Minibinder substitutions at the cleft of an M12B peptidase domain

The site on this Peptidase M12B domain-containing protein from Clupeocephala is a histidine-bearing cleft bordered by loops that expose both polar backbone and nonpolar side chains. A binder has to fit this mixed surface while compensating for the hydrogen bonds to water that it displaces. All structures and binding outcomes here come from calculation, and none has been measured.

Target sequence: NLDSVLIITTLLATIHMLKYIYLFKSLAVSLSQFYRPLNVRVALLGLEIWSDQDKIKVDKNPTETLNRFLDWRTRELLPRLRHDNAQLIMGESFDGTTVGMASQSSMCSKDRSGGVNVDHLVSVLGVASTVAHELGHNLGMSHDTADRHCQCQNEPRLGGCIMEPSTGFMPGQLFSSCSERDLSLSLLHGGGMCLFNVPQPESLLGGPRCGNLYVEKGEECDCGLLDVRKRLFEKSDCDNFIIG

Starting binder sequence: MEDDLWDLLTNEERQARLKKIKEEAKKKGFPEVEELAEEAIEAKDDPEKQKALYKELRRAMFAILKHE

In silico complex, binder last:
Amino acid sequence: NLDSVLIITTLLATIHMLKYIYLFKSLAVSLSQFYRPLNVRVALLGLEIWSDQDKIKVDKNPTETLNRFLDWRTRELLPRLRHDNAQLIMGESFDGTTVGMASQSSMCSKDRSGGVNVDHLVSVLGVASTVAHELGHNLGMSHDTADRHCQCQNEPRLGGCIMEPSTGFMPGQLFSSCSERDLSLSLLHGGGMCLFNVPQPESLLGGPRCGNLYVEKGEECDCGLLDVRKRLFEKSDCDNFIIG
Amino acid sequence: MEDDLWDLLTNEERQARLKKIKEEAKKKGFPEVEELAEEAIEAKDDPEKQKALYKELRRAMFAILKHE
């Protein structure tokens, strides 16, 4: 199972902890649901928020941004946090219409296991679908191109399938027969060996840090302060966050 | 599954989000997205209409977005 995915995000348009907690929990639920039919258990290790300044220079060129993110991951993240894969979610967009990019067939690698994803502000489910798509590339899946004759149990107008190059009216939430086949072949050829390890829960994060997201605003970490929000965000939700 | 984050935003946060979307759409040459974002900005005093326009905006965005 893919039990150690770490989400990294730049400072998004909303600066309140509520958005980051909502994003993290929504990703955790959605990714688990998307990958369940493939027998891949996806567990999010935590969320690191770059609240002061980005740790890489985000570029309008998605390939350059991906390379910088993966270099940062190898140099700065891996030495302090054991994880199998890292996904960047960024508030800046790339040139054109591209919302995600990932290294192909690189899951578990020290240098290439990750992807970059844009938060386009119109749908958290859409961000989750993009992350699932980029994780799919990391796991060895290719696009559902027309010449592959992929079987998708979702109509194109309803979003089709996750590995399709375009999203249609809504984000894809299912994997096609092509994705299943690509994953099976990748695993048969020895890809993704870390998927068969059991994570060590006590080492997932060093502990909660309500960091400098609030320095510019002078606010404390407010996990669980609002009555309506308590059902979405428990006190323990802060345990999965690193703010730096 | 629908995106519930919109319901948790303040009016100010909704305006800022829509203005950013409009700005990006203008820069990238997506006039349908730009127009829907502007209509949603103008609907700030009608939350039901604004949310409906936001959903239309979402569909227009997804029609043009691509993965690499």
């Amino acid at each position: 199972n893919l039990d150690s995915v770490l989400i990294i995000t730049t400072l998004l348009a909303t600066i309140h902890m509520l958005k980051y907690i909502y994003l993290f929990k929504s990703l955790a639920v959605s990714l688990s649901q998307f990958y369940r039919p493939l027998n891949v258990r996806v567990a999010l290790l935590g969320l690191e928020i770059w609240s002061d300044q980005d740790k890489i220079k985000v570029d309008k060129n998605p390939t350059e941004t991906l390379n910088r993110f993966l270099d940062w991951r190898t140099r700065e993240l891996l030495p302090r946090l054991r994880h199998d894969n890292a996904q960047l979610i960024m508030g800046e967009s790339f040139d054109g219409t591209t919302v995600g990019m990932a290294s192909q067939s690189s899951m578990c690698s020290k240098d290439r296991s990750g992807g970059v994803n844009v938060d386009h502000l119109v749908s958290v489910l859409g961000v989750a679908s993009t992350v699932a798509h980029e994780l799919g590339h990391n796991l060895g899946m290719s696009h559902d191109t027309a010449d592959r004759h992929c079987q998708c149990q979702n109509e194109p107008r309803l979003g089709g399938c996750i590995m399709e190059p375009s999203t249609g009216f809504m984000p894809g939430q299912l994997f096609s027969s092509c994705s299943e086949r690509d994953l099976s072949l990748s695993l048969l050829h020895g890809g993704g060996m870390c998927l068969f390890n059991v994570p060590q829960p006590e080492s997932l994060l060093g502990g909660p840090r309500c960091g400098n997201l609030y320095v510019e605003k002078g606010e404390e970490c407010d996990c669980g302060l609002l009555d309506v929000r308590k059902r979405l965000f428990e006190k323990s939700d802060c345990d999965n966050f690193i703010i730096g | 599954m629908e995106d519930d984050l919109w319901d948790l935003l303040t009016n100010e946060e909704r305006q800022a989000r829509l203005k950013k979307i409009k700005e990006e759409a203008k820069k990238k040459g997506f006039p349908e997205v730009e127009e829907l974002a502007e209509e949603a900005i103008e609907a700030k005093d009608d939350p039901e209409k604004q949310k409906a326009l936001y959903k239309e905006l979402r569909r227009a965005m997804f029609a043009i977005l691509k993965h690499e």

The 68-residue binder starts with its first and third helices against the target's loops and its C-terminal tail along the cleft. Substitutions always refer to the binder, and each mutant is built on the running best and compared with it.

1. Glu2Met/Arg58Tyr/Lys66Trp is predicted to bind far worse than the starting design. Before substitution, Arg58 hydrogen-bonds to the backbone of target Val122, Lys66 pairs its main chain with target Thr97 and Val99, and Glu2 has no lasting contact. The calculation cannot place the mutant reliably, so crowding by the new rings is only a guess.

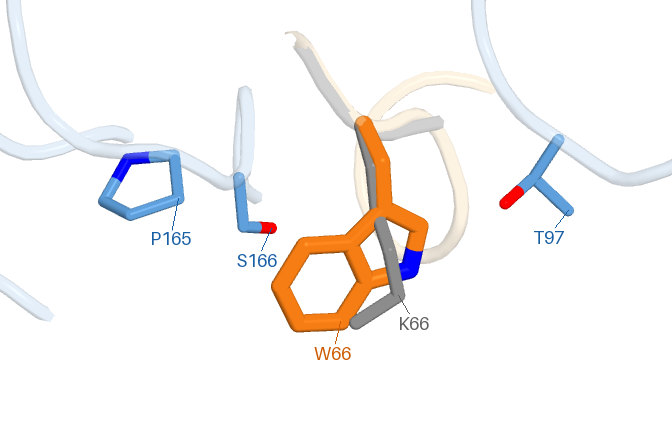
Lys66Trp beside target Thr97, Pro165 and Ser166, with the old side chain gray, the new one orange and target residues blue. In every panel, a dashed line is a polar contact in that particular model; the discussion ignores those that don't recur across predictions.

2. Ile21Thr/His67Thr/Glu68Met is disfavored by the calculation. Thr21 only grazes target Leu121, where isoleucine rests against it. Thr67 keeps target His133 but loses target Thr130, and Met68 gives up glutamate's hydrogen bond to target Thr98. Hydrogen bonds from binder Asp3, Tyr54 and Arg58 also drop out, suggesting a cost spread across the interface.

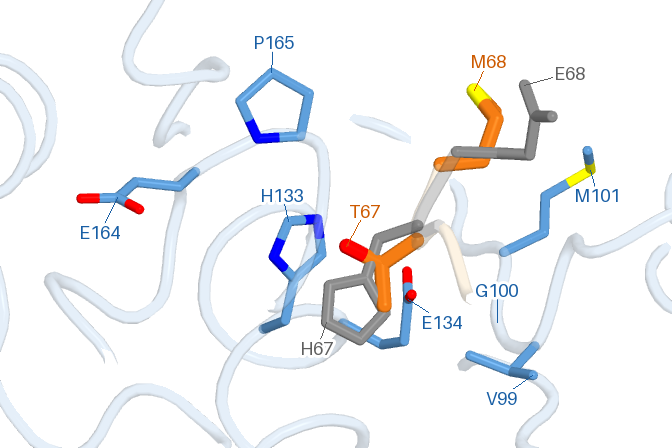
His67Thr/Glu68Met with target Met101, His133 and Pro165.

3. Leu65Met/His67Arg/Glu68Val is predicted to bind better and becomes the running best. Arg67 trades histidine's hydrogen bonds to target Thr130 and His133 for bonds to the backbone of target Ile162 and Glu164, plausibly because its long side chain brings a guanidinium group to their carbonyls. Met65 keeps leucine's packing and adds a main-chain bond to target Thr167. Val68 still lies against target Thr98 and Met101, without glutamate's side-chain hydrogen bond.

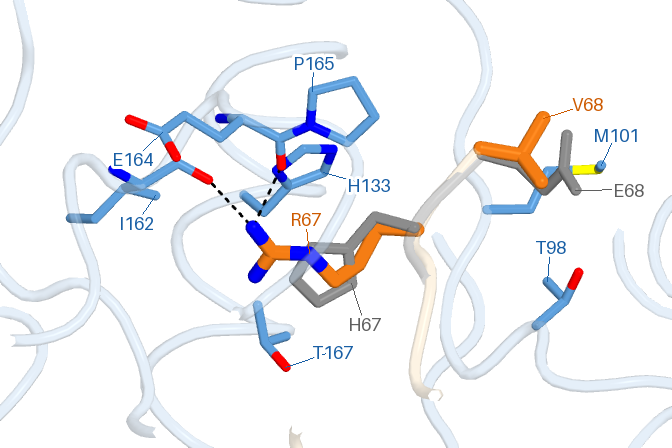
His67Arg/Glu68Val with target Thr98, Met101, His133, Ile162 and Glu164.

4. Arg58Gln/Met61Phe/Arg67His is predicted to bind worse. Gln58 retains the hydrogen bond to target Val122, and Phe61 adds contact with target His120. His67 recovers its bonds to target Thr130 and His133 but lacks arginine's bonds to target Ile162 and Glu164. That exchange may contribute, as may hydrogen bonds lost at binder Lys20, Tyr54 and Ile64.

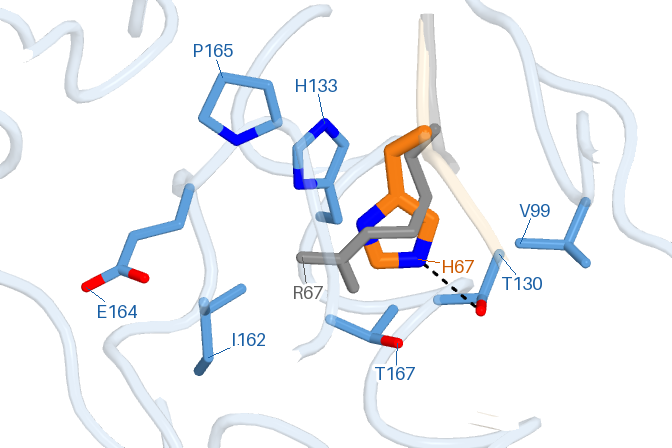
Arg67His among target Thr130, His133, Ile162 and Glu164.

5. Asp4Glu/Glu35Arg/Tyr54Phe is favored by the calculation, and all three substitutions carry forward. Glu4 settles against target Tyr22, which aspartate only brushes, while position 35 stays out of steady contact. Phe54 keeps the ring contact with target Val122 but loses tyrosine's hydrogen bonds to the backbone of target Leu121 and Val122. The hydroxyl appears dispensable, though the contacts do not clearly explain the gain.

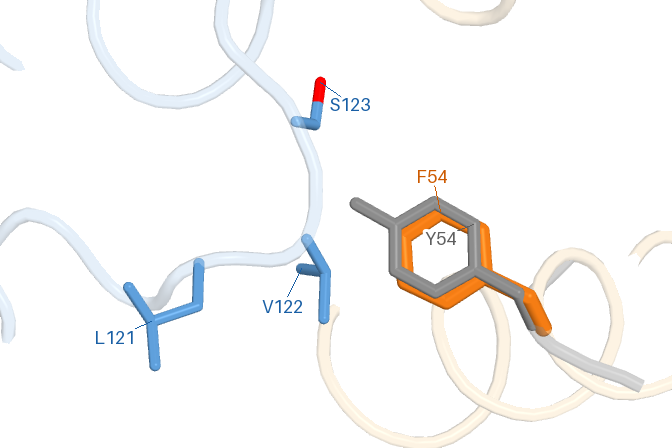
Tyr54Phe next to target Leu121, Val122 and Ser123.

6. Phe54Tyr/Phe62Met/Ala63Ser is predicted to bind worse. Phe62 nests among target His120, Ser123, Gly126, Thr167, Phe169 and Pro171, of which Met62 retains only Thr167 and Pro171. Ser63 loses alanine's main-chain bond to target Gly168. Tyr54 regains its hydrogen bonds, but these apparently cannot offset a less completely filled pocket.

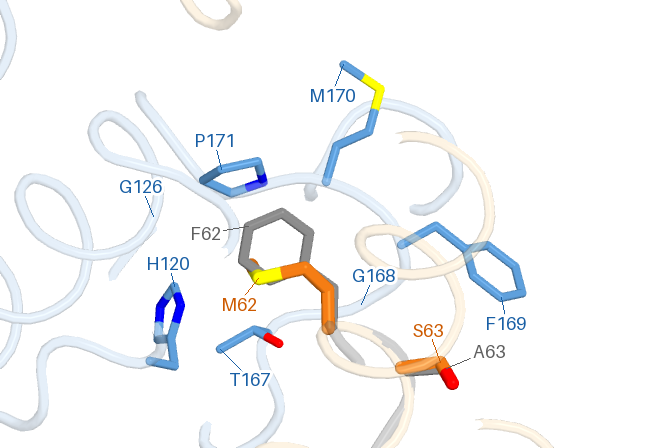
Phe62Met/Ala63Ser with target His120, Gly168, Phe169 and Pro171.

7. Met1Phe/Arg67Gln/Val68Ala is disfavored by the calculation. Phe1 loses the main-chain bond that Met1 makes to target Tyr22. Gln67, shorter than arginine and neutral, touches target Thr130 and His133 without bonding to target Ile162 or Glu164. Ala68 keeps its backbone bonds but loses valine's packing against target Thr98 and Met101, which suggests that the tail needs side-chain contacts as well.

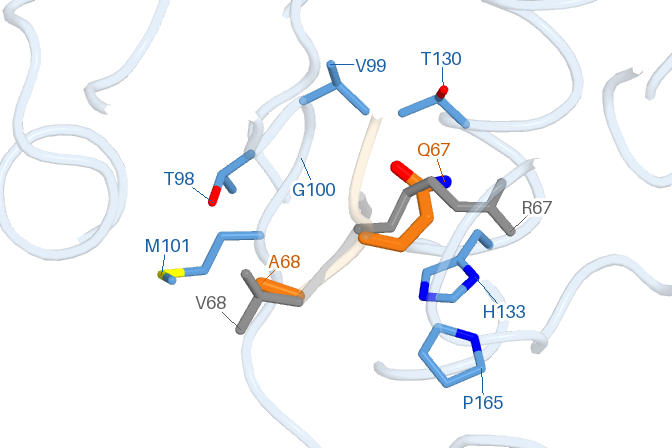
Arg67Gln/Val68Ala with target Thr98, Met101, Thr130 and His133.

8. For Arg59Tyr/Lys66Arg/Arg67Met, predicted binding is far worse. Tyr59 and Arg66 reproduce their predecessors' contacts. Met67 still meets target His133, but its side chain has no donor for the carbonyls of target Ile162 and Glu164, a likely source of the penalty. The third helix also loses contacts, with binder Phe62 leaving target His120 and binder Ala63 leaving target Gly168 and Phe169.

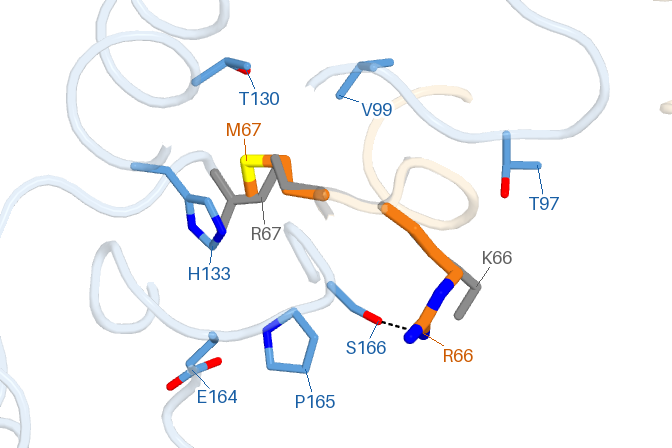
Lys66Arg/Arg67Met with target Thr97, His133, Glu164 and Ser166.

9. Leu5Trp/Lys20His/Met65Tyr is predicted to bind worse. Trp5 keeps target Val124 but loses leucine's contact with target Tyr22, and His20 lacks lysine's hydrogen bond to the backbone of target Gly91. Tyr65 lies against target Val99 and His120 as methionine does, without the main-chain bond to target Thr167. None of the new rings finds a new partner in return.

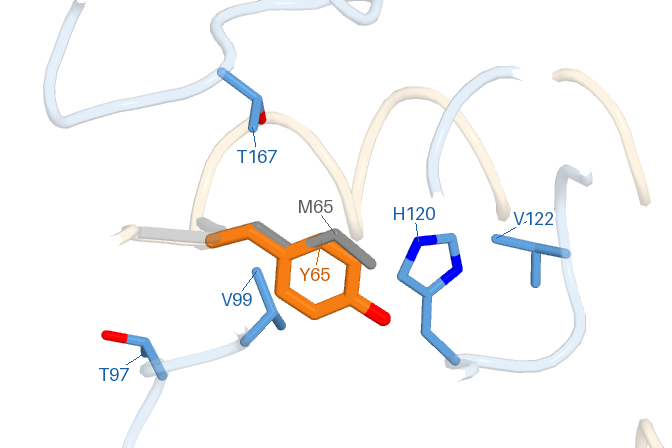
Met65Tyr near target Val99, His120 and Thr167.

10. Phe62Tyr/Met65Tyr/Val68His is strongly disfavored by the calculation. Tyr62 gains a hydrogen bond to target Ser123 but loses target His120 and Thr167, and Tyr65 again lacks the bond to target Thr167. His68 adds a hydrogen bond to target Thr98. The hydroxyl at position 62 may shift the ring unfavorably, although the contacts do not account for so large a drop.

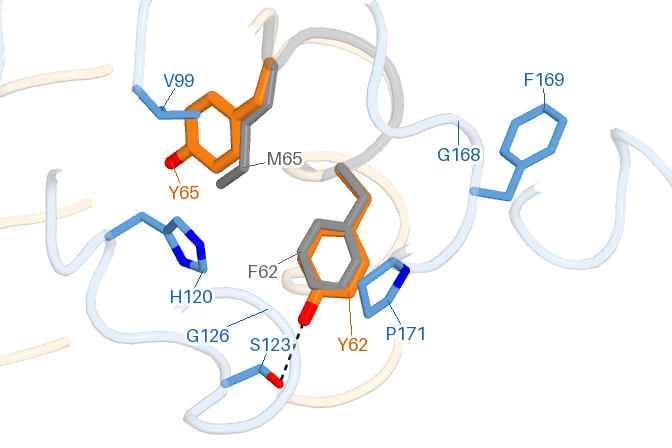
Phe62Tyr/Met65Tyr with target Val99, His120, Ser123 and Phe169.

11. Leu9Lys/Lys20Phe/Phe62Thr is predicted to bind far worse. No dependable bound arrangement emerges, so only the old contacts offer clues. Leu9 touches target Lys19, where another lysine could be repelled. Phenylalanine cannot supply the side-chain bond from Lys20 to target Gly91, and threonine is probably too small for the pocket that Phe62 fills.

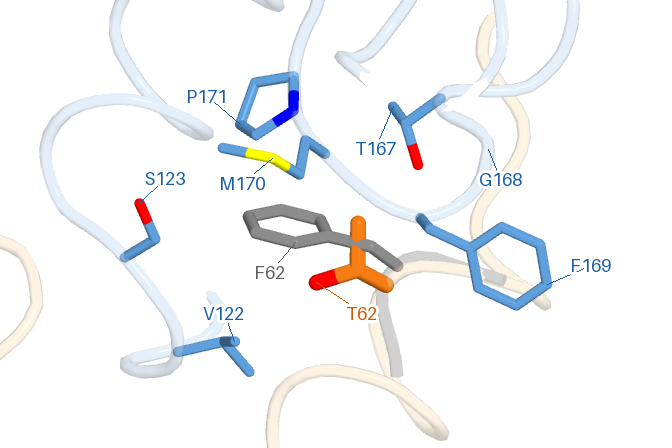
Phe62Thr with target Ser123, Thr167, Phe169 and Pro171.

12. Leu9Tyr/Met65Tyr/Lys66Phe is heavily disfavored by the calculation. Tyr9 still touches target Lys19, and Tyr65 this time keeps the bond to target Thr167, so losing that bond cannot be a general explanation for the Tyr65 mutants. Phe66 preserves the backbone pairing and exchanges a hydrogen bond to target Ser166 for packing against target Pro165 and Ser166. These modest differences leave the large loss unexplained.

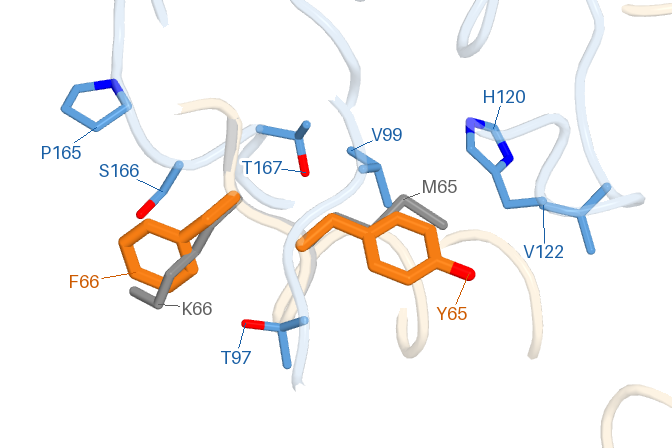
Met65Tyr/Lys66Phe with target Val99, His120, Pro165 and Ser166.

13. With Glu2Lys/Glu4Asp/Arg67His, the design is predicted to bind worse. Glu2 hydrogen-bonds to target Ser123 and touches target Leu125, whereas Lys2 holds on to neither. Asp4 replaces packing against target Tyr22 with a main-chain hydrogen bond. His67 once more misses target Ile162 and Glu164, consistent with a preference for arginine's reach.

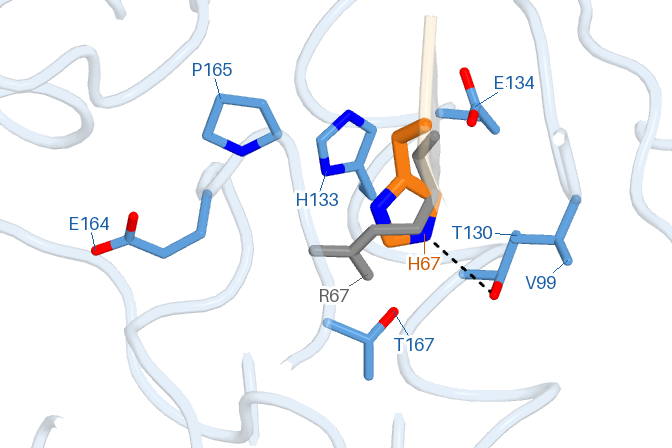
Arg67His beside target Thr130, His133, Glu164 and Pro165.

14. Met1Arg/Ile21Leu/Glu24Pro is disfavored by the calculation. Arg1 only skims target Tyr22, losing the main-chain bond, and the packing at position 21 moves from target Leu121 to Val122. Pro24 loses glutamate's hydrogen bond to target Ser93. Proline has no amide hydrogen and may also distort the first helix, where binder Lys20 releases target Gly91.

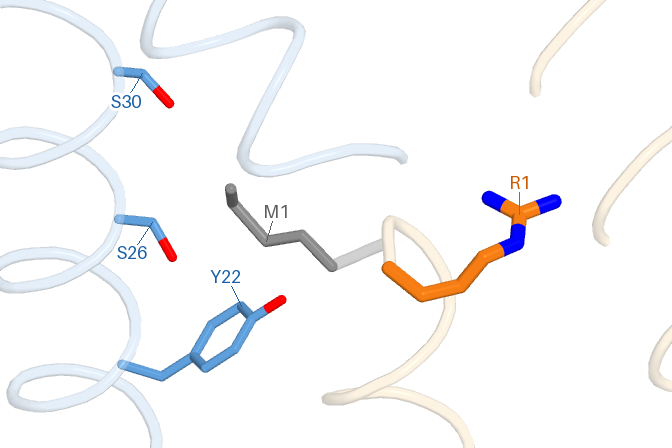
Met1Arg near target Tyr22, Ser26 and Ser30.

15. Glu4Ala/Leu5Gly/Glu13Met is predicted to bind worse. Trimming positions 4 and 5 removes their packing against target Tyr22 and leucine's against target Val124, although Gly5 makes a backbone bond to the tyrosine. Met13 touches target His16 but forfeits the salt bridge to target Lys19. That lysine now sits close to binder Arg17, a probably repulsive pairing.

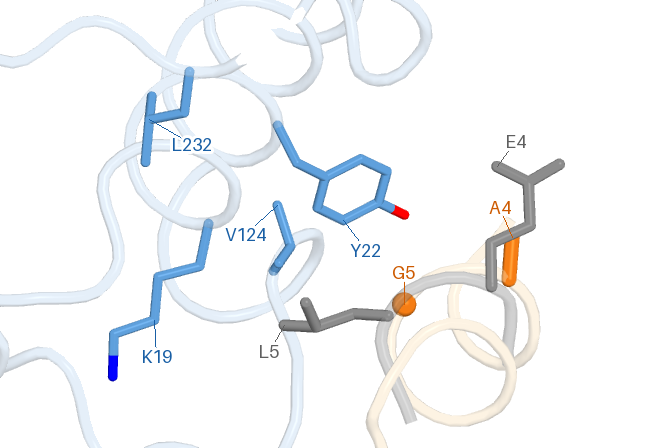
Glu4Ala/Leu5Gly with target Lys19, Tyr22 and Val124.

16. Glu24Asp/Phe30Leu/Lys55Leu is predicted to bind better and takes over as the running best. Asp24 preserves the hydrogen bond to target Ser93 with a shorter side chain. Leu30 gives up phenylalanine's contact with target Thr97, position 55 has no persistent target partner before or after, and binder Val68 slips off target Thr98. The contacts do not explain the improvement, which might arise within the binder's own fold.

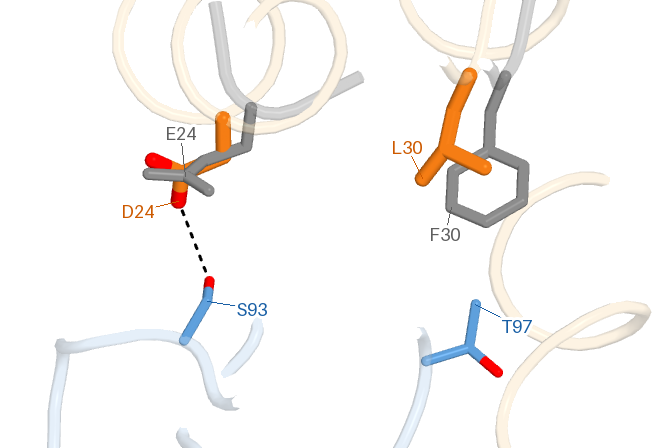
Glu24Asp/Phe30Leu with target Ser93 and Thr97.

17. Glu4Asp/Phe62Ala/Val68Ile is disfavored by the calculation. Asp4 gains a main-chain bond to target Tyr22, and Ile68 reaches target Thr98 while losing a bond to target His143. Ala62 touches target Gly168 and Phe169 but loses the ring's contacts with target His120, Ser123, Gly126 and Pro171. The vacated pocket is the likeliest cause.

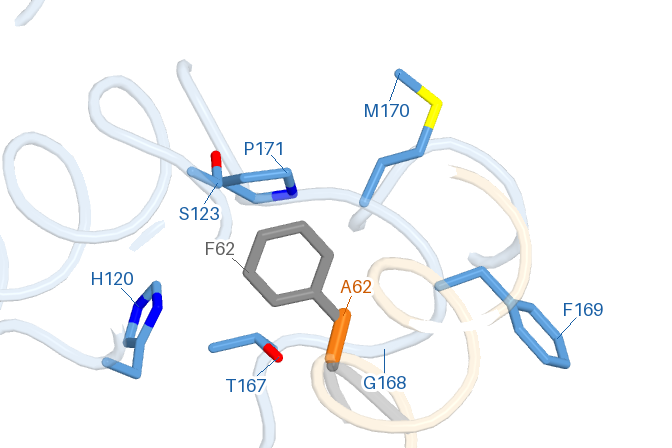
Phe62Ala with target His120, Ser123, Phe169 and Pro171.

The overall best is mutant 16, predicted to bind far better than the starting design. It carries Asp4Glu/Glu24Asp/Phe30Leu/Glu35Arg/Tyr54Phe/Lys55Leu/Leu65Met/His67Arg/Glu68Val, and its interface is modelled with confidence.

Final binder sequence: MEDELWDLLTNEERQARLKKIKEDAKKKGLPEVERLAEEAIEAKDDPEKQKALFLELRRAMFAIMKRV

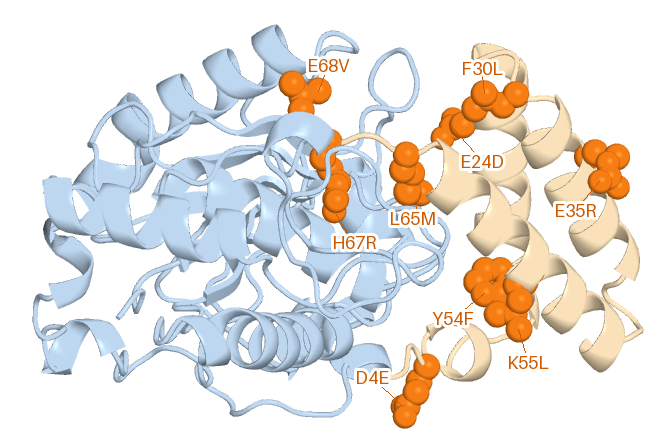
The whole final complex, with the target pale blue, the binder pale orange and side chains that differ from the start as orange spheres.

Because every mutant combines substitutions, preferences at single positions are inferences. The predictions favor a tail whose backbone pairs with target Thr97, Val99, Gly100, Pro165 and Thr167. Along that tail they favor methionine at 65 against target Val99 and His120, lysine at 66, arginine at 67 to reach the carbonyls of target Ile162 and Glu164, and valine at 68 against target Met101. Just before it, they favor phenylalanine at 62, filling the pocket between target His120, Phe169 and Pro171.

Around this core, the favored design covers target Leu121 and Val122 with nonpolar side chains at binder positions 21, 54 and 61, and target Val124 with leucine at 5. Acidic side chains at 13 and 24 meet target Lys19 and Ser93, respectively. The calculations argue against shrinking or hydroxylating the side chain at 62, shorter residues at 67, tyrosine at 65, aromatic residues or arginine at 66, proline at 24, and glycine or tryptophan at 5.